Researcher: The target is an RNA polymerase sigma factor.

Target sequence: MVDRQEYERVAQELLPTLYKIAMGILRADADARDAVQQALLKAWEKRGGARSGSFRGFLTRIVINECRNIQRERMRVFPADLNAMPAASAPPDYQELYAALWALPETLRLPVLLKYLHDYSEKEAAQSLGIPVTTFKSRLHRARAALRKALDREVIFE

Starting binder: MRPSDAELARRLDEASDEELERLIARLPPEEREALRRLVRRARRDVRRARRRGDEETATGIVPILRISARLEKPGAVERFLELLGA

Structure prediction before any mutation:
């Protein structure tokens, strides 16, 4: 069980990362902030289960689940909005990479975001996605191959 | 200077819409909309937790509100909580 002080310390430390992950799913600032806030509450309510694994992975999983709930609501009400979102501004030397990432299916994009952009271990990233590590590795491999092909260049990620 | 999180949660639960708006109005106009969204959600969550008798969750909503505010207007939430606890 994670006590209050540990919960607050970890949540504050992860907050920028959780927001960036939520933006990587939702691409909408207000929705991403909402998803993170709701996830923080749910993680607090369920803090007893976090001791069996990384609390970082546990909290991240709840954020991802909240983002997916918002996506489902948005698709029922405004199905075109998520597909019509313009590419976010990126540093000029990374714009091609971000465009390629956004073209990937979410099942391939999230492994890349977690592992390479936010430096999650394979174990924590798999925990965050709610999938076996073997599935995570397979998806990451396929995502790297798709990015290499789309960028027509050497793989940037190692 | 800082009331306990349990006291702040109780005051948030008990605050009427009128009282919340009165406190929010004491902050700069550009901060009010974000603050209103954060505070009203926190009050709803406190009320829901307390209806279940879950005081530990209700108290934990105050630090969650502080943390969430760091994505938006962190100073506004701190000033709101100071005013609420006065």
């Amino acid at each position: 069980m994670v006590d209050r002080q540990e919960y607050e310390r970890v949540a504050q430390e992860l907050l920028p990362t959780l927001y960036k992950i939520a933006m990587g799913i939702l691409r909408a600032d207000a929705d991403a902030r909402d998803a993170v806030q709701q996830a923080l509450l749910k993680a607090w309510e369920k803090r007893g289960g976090a001791r069996s694994g990384s609390f970082r992975g546990f909290l991240t999983r709840i954020v991802i689940n909240e983002c997916r709930n918002i996506q489902r609501e948005r698709m029922r009400v405004f199905p075109a909005d998520l597909n019509a979102m313009p590419a976010a501004s990126a540093p000029p030397d990374y714009q091609e990479l971000y465009a390629a990432l956004w073209a990937l299916p979410e099942t391939l994009r999230l492994p890349v975001l977690l592992k390479y952009l936010h430096d999650y271990s394979e174990k924590e990233a798999a925990q965050s996605l709610g999938i076996p590590v073997t599935t995570f590795k397979s998806r990451l491999h396929r995502a790297r191959a798709a990015l290499r092909k789309a960028l027509d260049r050497e793989v940037i990620f190692e | 200077m800082r009331p306990s999180d349990a006291e702040l949660a109780r005051r948030l639960d008990e605050a009427s819409d009128e009282e919340l708006e009165r406190l929010i109005a004491r902050l700069p106009p550009e901060e009010r909309e974000a603050l209103r969204r954060l505070v009203r959600r926190a009050r709803r969550d406190v009320r829901r937790a307390r209806r279940r008798g879950d005081e530990e969750t209700a108290t934990g909503i105050v630090p969650i509100l502080r943390i969430s505010a760091r994505l938006e207007k962190p100073g506004a939430v701190e000033r709101f909580l100071e005013l609420l606890g006065a």

Modeller: Nothing here is measured; all structures and effects on binding are computed predictions.

Researcher: The first trial makes L27F and R41E. Binder L27, in a loop, has no stable target contact; R41, on helix 3, salt-bridges to target D34 and hydrogen-bonds to Q37. What happens to binding strength?

Modeller: Predicted strength decreases. F27 also stays unengaged, while E41 loses those bonds and puts a negative charge near target D34. Repulsion is the likely cause, though L27F may contribute.

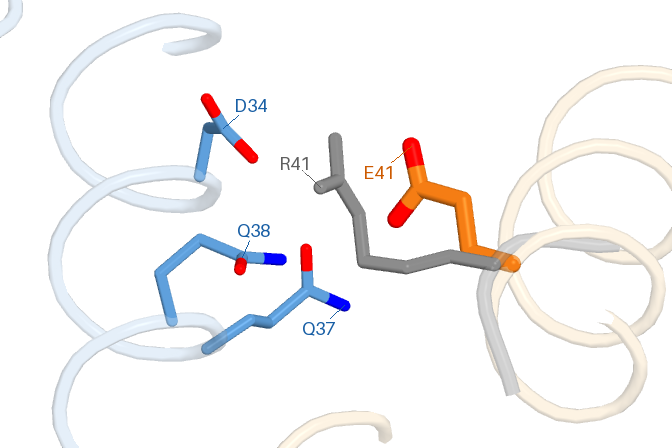
R41E beside target D34, Q37 and Q38, with the old side chain gray, the new one orange and target residues blue. Only one of the repeated predictions is pictured each time, with dashes for its possible hydrogen bonds; the text follows the consensus of the predictions, so the two can differ.

Researcher: On binder helix 4, I67 rests against target E8, A11, Q12 and L15, and S68 against Q37. Do I67A and S68D improve recognition?

Modeller: No, predicted recognition worsens sharply, with no reliable placement of the binder. Alanine probably leaves a hollow, and aspartate may bury a charge.

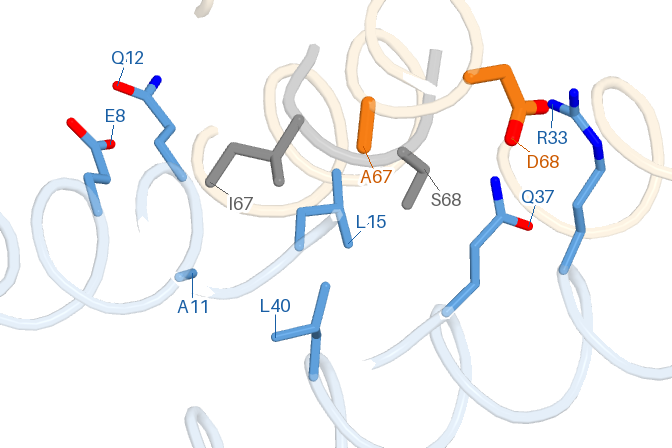
I67A and S68D with target E8, A11, Q12, L15 and Q37.

Researcher: R48F replaces a helix 3 arginine grazing target L41 and E45, and I67Y replaces that same isoleucine. Does this variant lose affinity?

Modeller: Yes, much of the predicted affinity is lost, and the binding geometry is uncertain. Tyrosine may be too bulky beside target A11, but neither change is isolated.

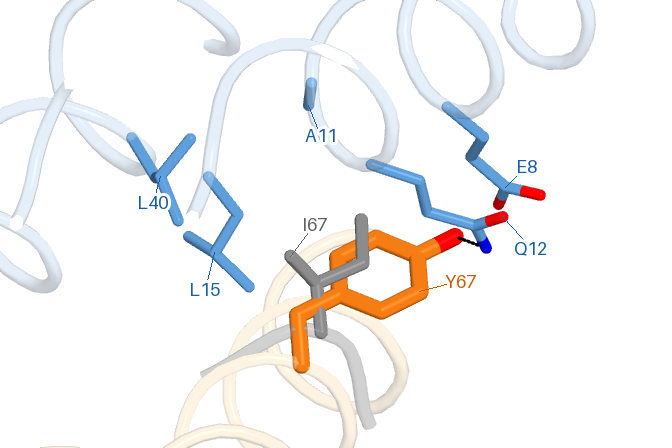
I67Y with target E8, A11, Q12, L15 and L40.

Researcher: On helix 4, I64 nestles among target Y7, L40, L41 and W44, and L71 among target L15, Y19, R33 and V36. How do I64F and L71F affect binding?

Modeller: Modelled binding weakens greatly, and no convincing complex emerges. Both positions stay hydrophobic, so the rings may simply fit poorly.

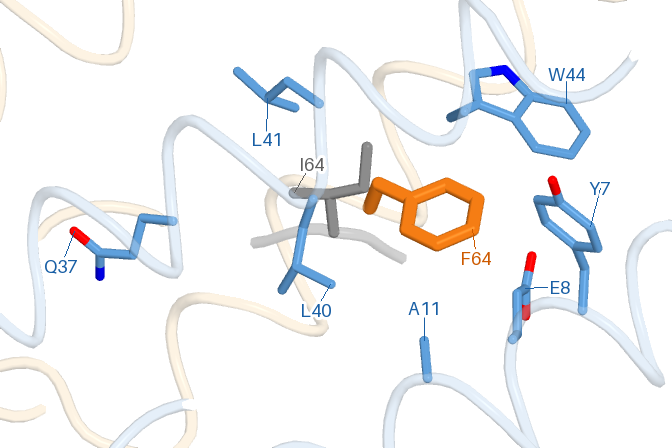
I64F amid target Y7, L40, L41 and W44.

Researcher: R70K changes a helix 4 residue skimming target Q12 and L15, and L71D changes the leucine next door. Is recognition better?

Modeller: No, it is predicted to worsen. K70 keeps the light contact, but D71 only brushes target L15 and P16. Binder R37 gains a salt bridge to target D34, apparently too little to offset the lost hydrophobic packing.

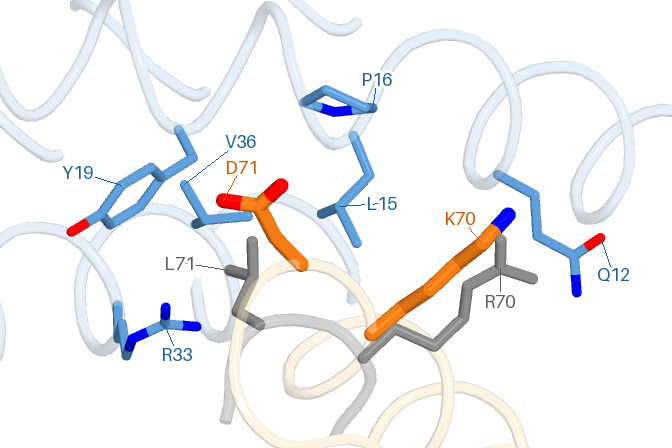
L71D and R70K with target Q12, L15, P16, Y19, R33 and V36.

Researcher: Binder L38, on helix 3, grazes target Q37, and I61, on helix 4, leans on target L41. Do L38Q and I61V cost affinity?

Modeller: No, predicted affinity rises, and this becomes the baseline. Binder Q38 and V61 touch those same partners only lightly, and some packing against target E8, W44 and R47 disappears. The contacts don't explain the gain.

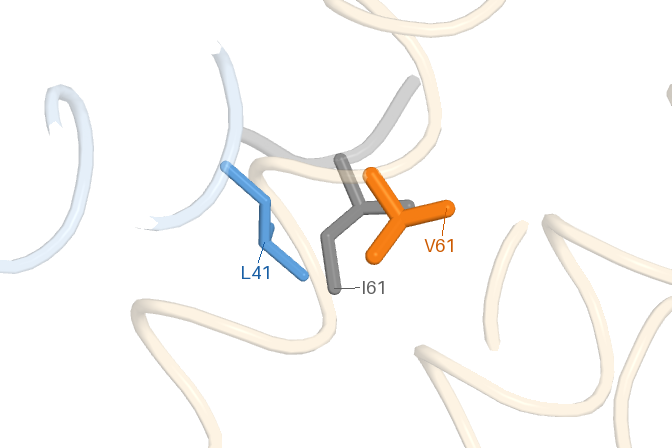
I61V beside target L41.

Researcher: Binder R52, on helix 3, salt-bridges to target E45, and I67 still sits against target A11 and its neighbours. What is the impact of R52E with I67R?

Modeller: Computed binding strength falls steeply. E52 loses the bridge, and R67 merely skims the patch isoleucine filled. Losing both charge pairing and nonpolar packing plausibly accounts for it.

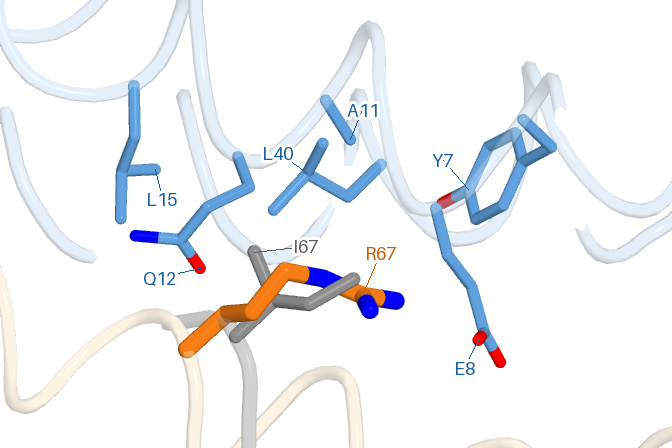
I67R with target Y7, E8, A11, Q12 and L15.

Researcher: R52Q alters that same bridging arginine, and E72K alters a helix 4 glutamate paired with target R33. Does recognition improve?

Modeller: No, it is far poorer in the prediction. Q52 has no lasting contact, and K72 hardly reaches target R33. Removing these charge pairs together probably hurts, despite new contacts from binder R37 and R41.

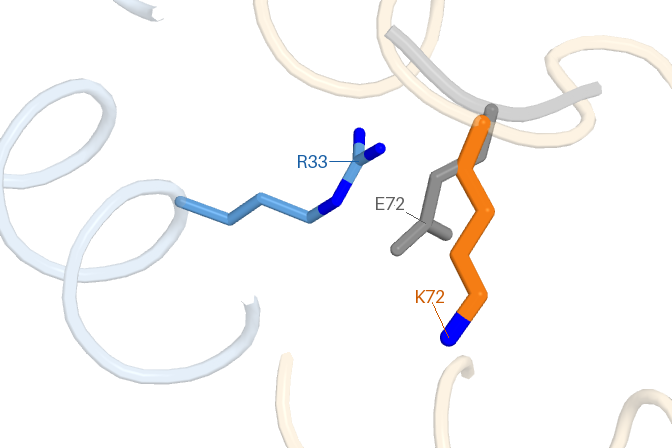
E72K beside target R33.

Researcher: Binder E56, on helix 4, has a salt bridge to target R47 and a backbone hydrogen bond to W44. Binder L71 lies against target L15 and Y19. Does the E56R, L71D variant lose affinity?

Modeller: Yes, the expected loss is large, with no dependable binding arrangement. Arginine may repel target R47, while aspartate again puts charge on a hydrophobic patch.

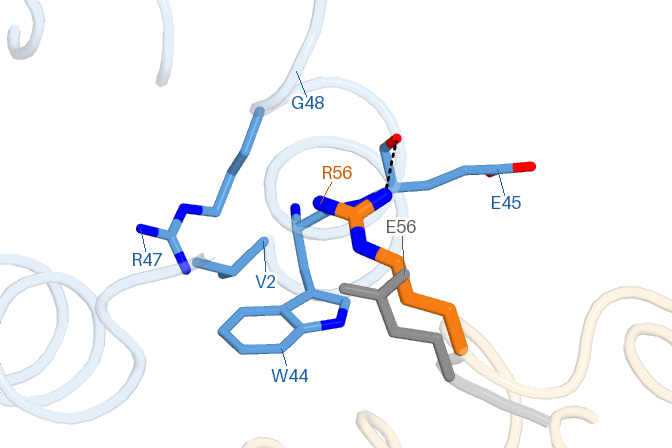
E56R with target W44, E45 and R47.

Researcher: E56D shortens that glutamate, and P63G replaces a helix 4 proline brushing target R4 and E8. How does binding strength respond?

Modeller: It is predicted to decrease. D56 keeps the bridge to target R47 but loses the backbone bond to W44, and G63 has no persistent contact. Shorter reach or glycine's flexibility could be responsible.

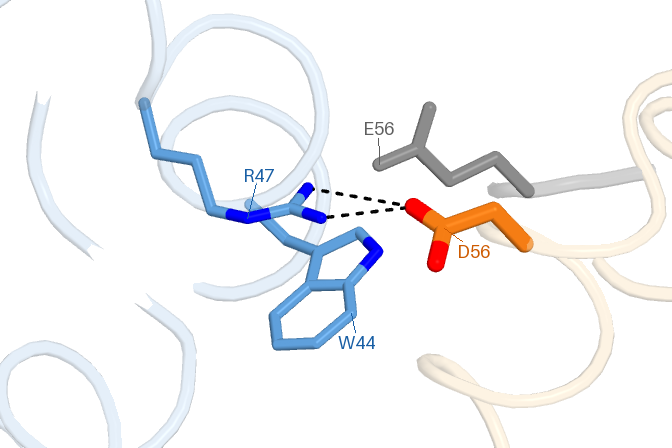
E56D with target W44 and R47.

Researcher: Binder R52 pairs with target E45, and V61 lightly touches target L41. Do R52A and V61R improve recognition?

Modeller: No, modelled recognition is much worse, and the binder's position is unresolved. Alanine cannot form the bridge, and arginine may crowd target L41.

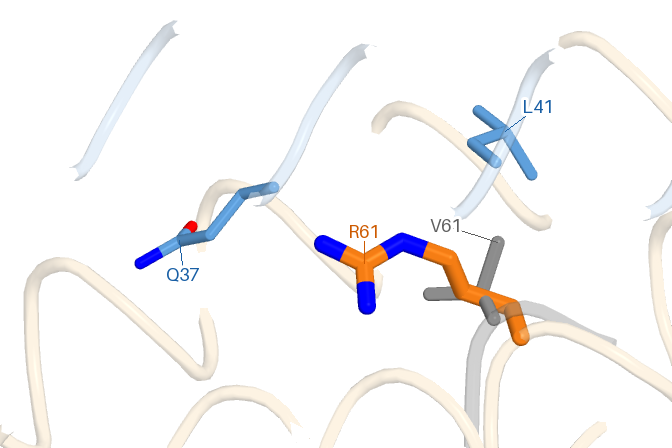
V61R with target Q37 and L41.

Researcher: Binder R41 bonds to target D34 and Q37, while I67 covers the patch around target A11. Is affinity lost with R41K and I67V?

Modeller: Yes, predicted affinity drops heavily, leaving no trustworthy contacts to read. Both changes are conservative, but valine may underfill the patch, and lysine may not reproduce arginine's bonds.

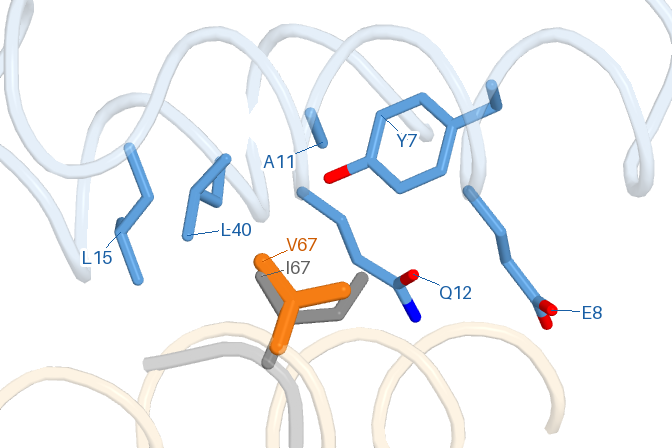
I67V with target E8, A11, Q12 and L15.

Researcher: I67V now comes with R70F, replacing an arginine hydrogen-bonded to target Q12. What is the effect on binding?

Modeller: Predicted binding is far weaker, without a settled geometry. Sharing I67V with the previous trial suggests that even slight trimming there matters, although valine never appears alone.

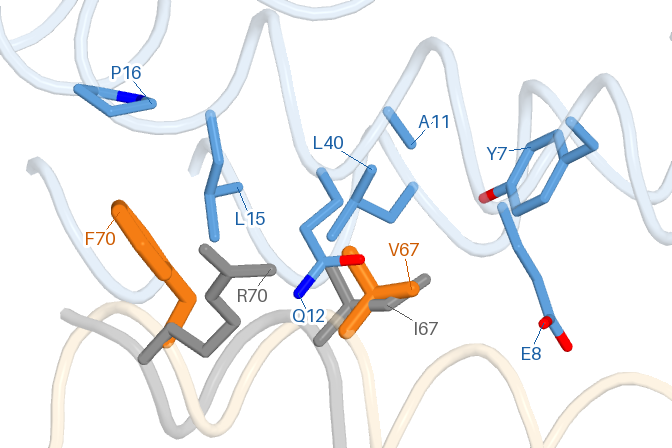
I67V and R70F with target E8, A11, Q12, L15 and P16.

Researcher: R52M replaces the partner of target E45, and L71F the leucine against target L15 and Y19. Do they confer better recognition?

Modeller: No, computed recognition deteriorates greatly, and the complex is uncertain. Methionine lacks the bridging charge, and phenylalanine may again be an awkward fit.

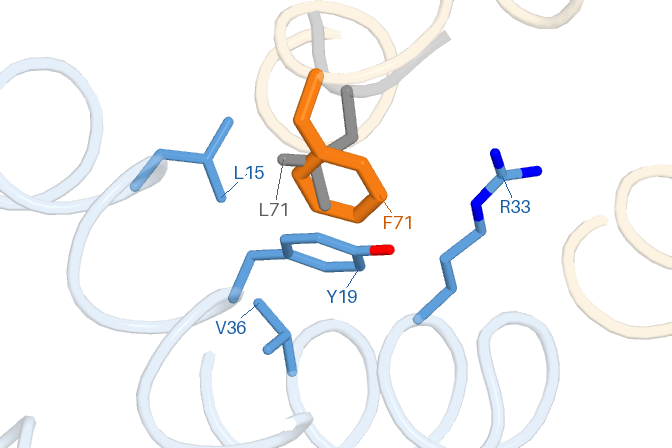
L71F with target L15, Y19, R33 and V36.

Researcher: Binder D5, on helix 1, salt-bridges to target R4, and D45, on helix 3, touches target L41. Does the D5P, D45Y variant lose affinity?

Modeller: No, it gains predicted affinity and becomes the baseline. P5 only grazes target R4, but Y45 spreads across target Q38, L41, K42 and E45, hydrogen-bonding to that glutamine. Binder Q38 also gains a hydrogen bond to target Q37, while binder E72 loses its bridge. Tyrosine's broad coverage is a plausible reason, though its effect cannot be separated from D5P.

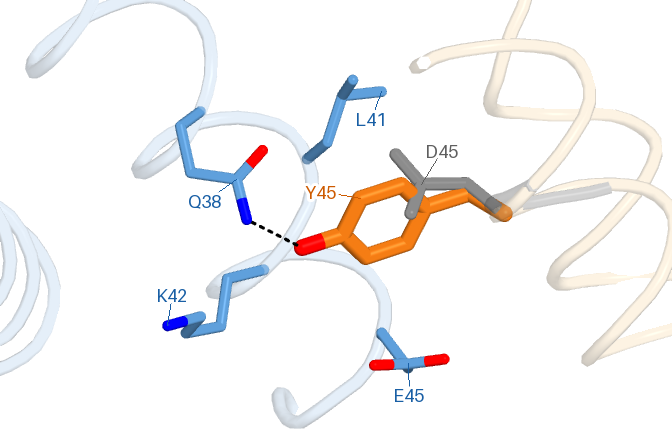
D45Y with target Q38, L41, K42 and E45, the old binder superimposed on the new pose.

Researcher: Binder Q38 and R70 hydrogen-bond to target Q37 and Q12, respectively. What do Q38L and R70E do to binding strength?

Modeller: Predicted strength is about the same, so the baseline stays. L38 still touches target Q37, E70 bonds to target Q12 and contacts L15, and binder E72 regains its bridge. These may offset the lost hydrogen bond to Q37.

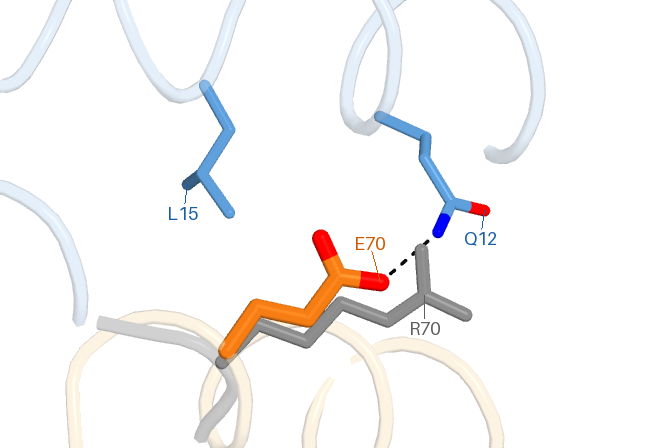
R70E with target Q12 and L15.

Researcher: Binder R41 now bridges to target D34, hydrogen-bonds to target Q38 and touches target L41. T59, on binder helix 4, skims target R4. Do R41L and T59I improve recognition?

Modeller: No, predicted recognition is essentially unaffected, and the baseline stands. The new leucine loses the polar bonds but keeps the packing, I59 stays peripheral, and binder E72 again pairs with target R33. The bridge to target D34 thus seems dispensable here.

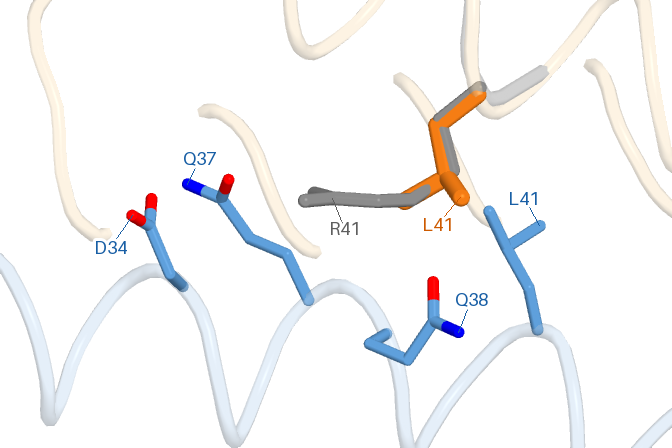
R41L with target D34, Q37, Q38 and L41.

Researcher: Which design is best overall?

Modeller: The one carrying D5P, L38Q, D45Y and I61V, which is predicted to bind far better than the start.

Final sequence: MRPSPAELARRLDEASDEELERLIARLPPEEREALRRQVRRARRYVRRARRRGDEETATGVVPILRISARLEKPGAVERFLELLGA

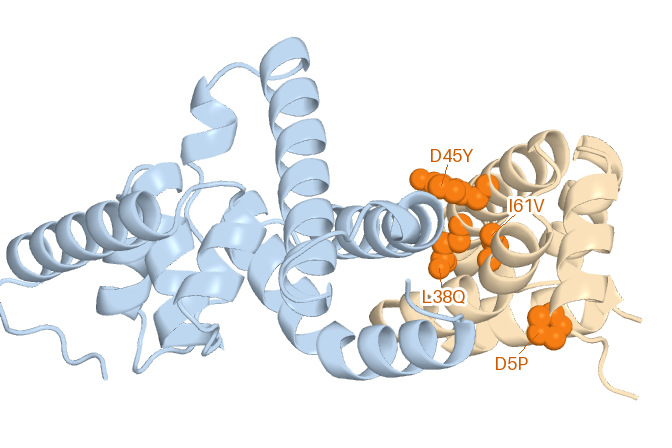
The final complex, with the target pale blue, the binder pale orange and side chains differing from the start as orange spheres.

Researcher: What does this target want from a binder?

Modeller: The predictions favor an aliphatic core on binder helix 4: I64 against target Y7, L40, L41 and W44, I67 around target A11, and L71 against target L15 and Y19. On helix 3, they favor a broad, hydrogen-bonding aromatic at 45 and arginine at 52 to meet target E45. Binder Q38, V61 and P5 accompany the gains, while positions 41 and 70 can accept leucine and glutamate, respectively.

Because changes come in pairs, individual preferences remain inferences. Still, the predictions argue against aromatic rings at binder 64, 67 or 71, a smaller residue at 67, charge at 61, 67 or 71, losing R52, and placing like charges opposite target R33, D34 or R47.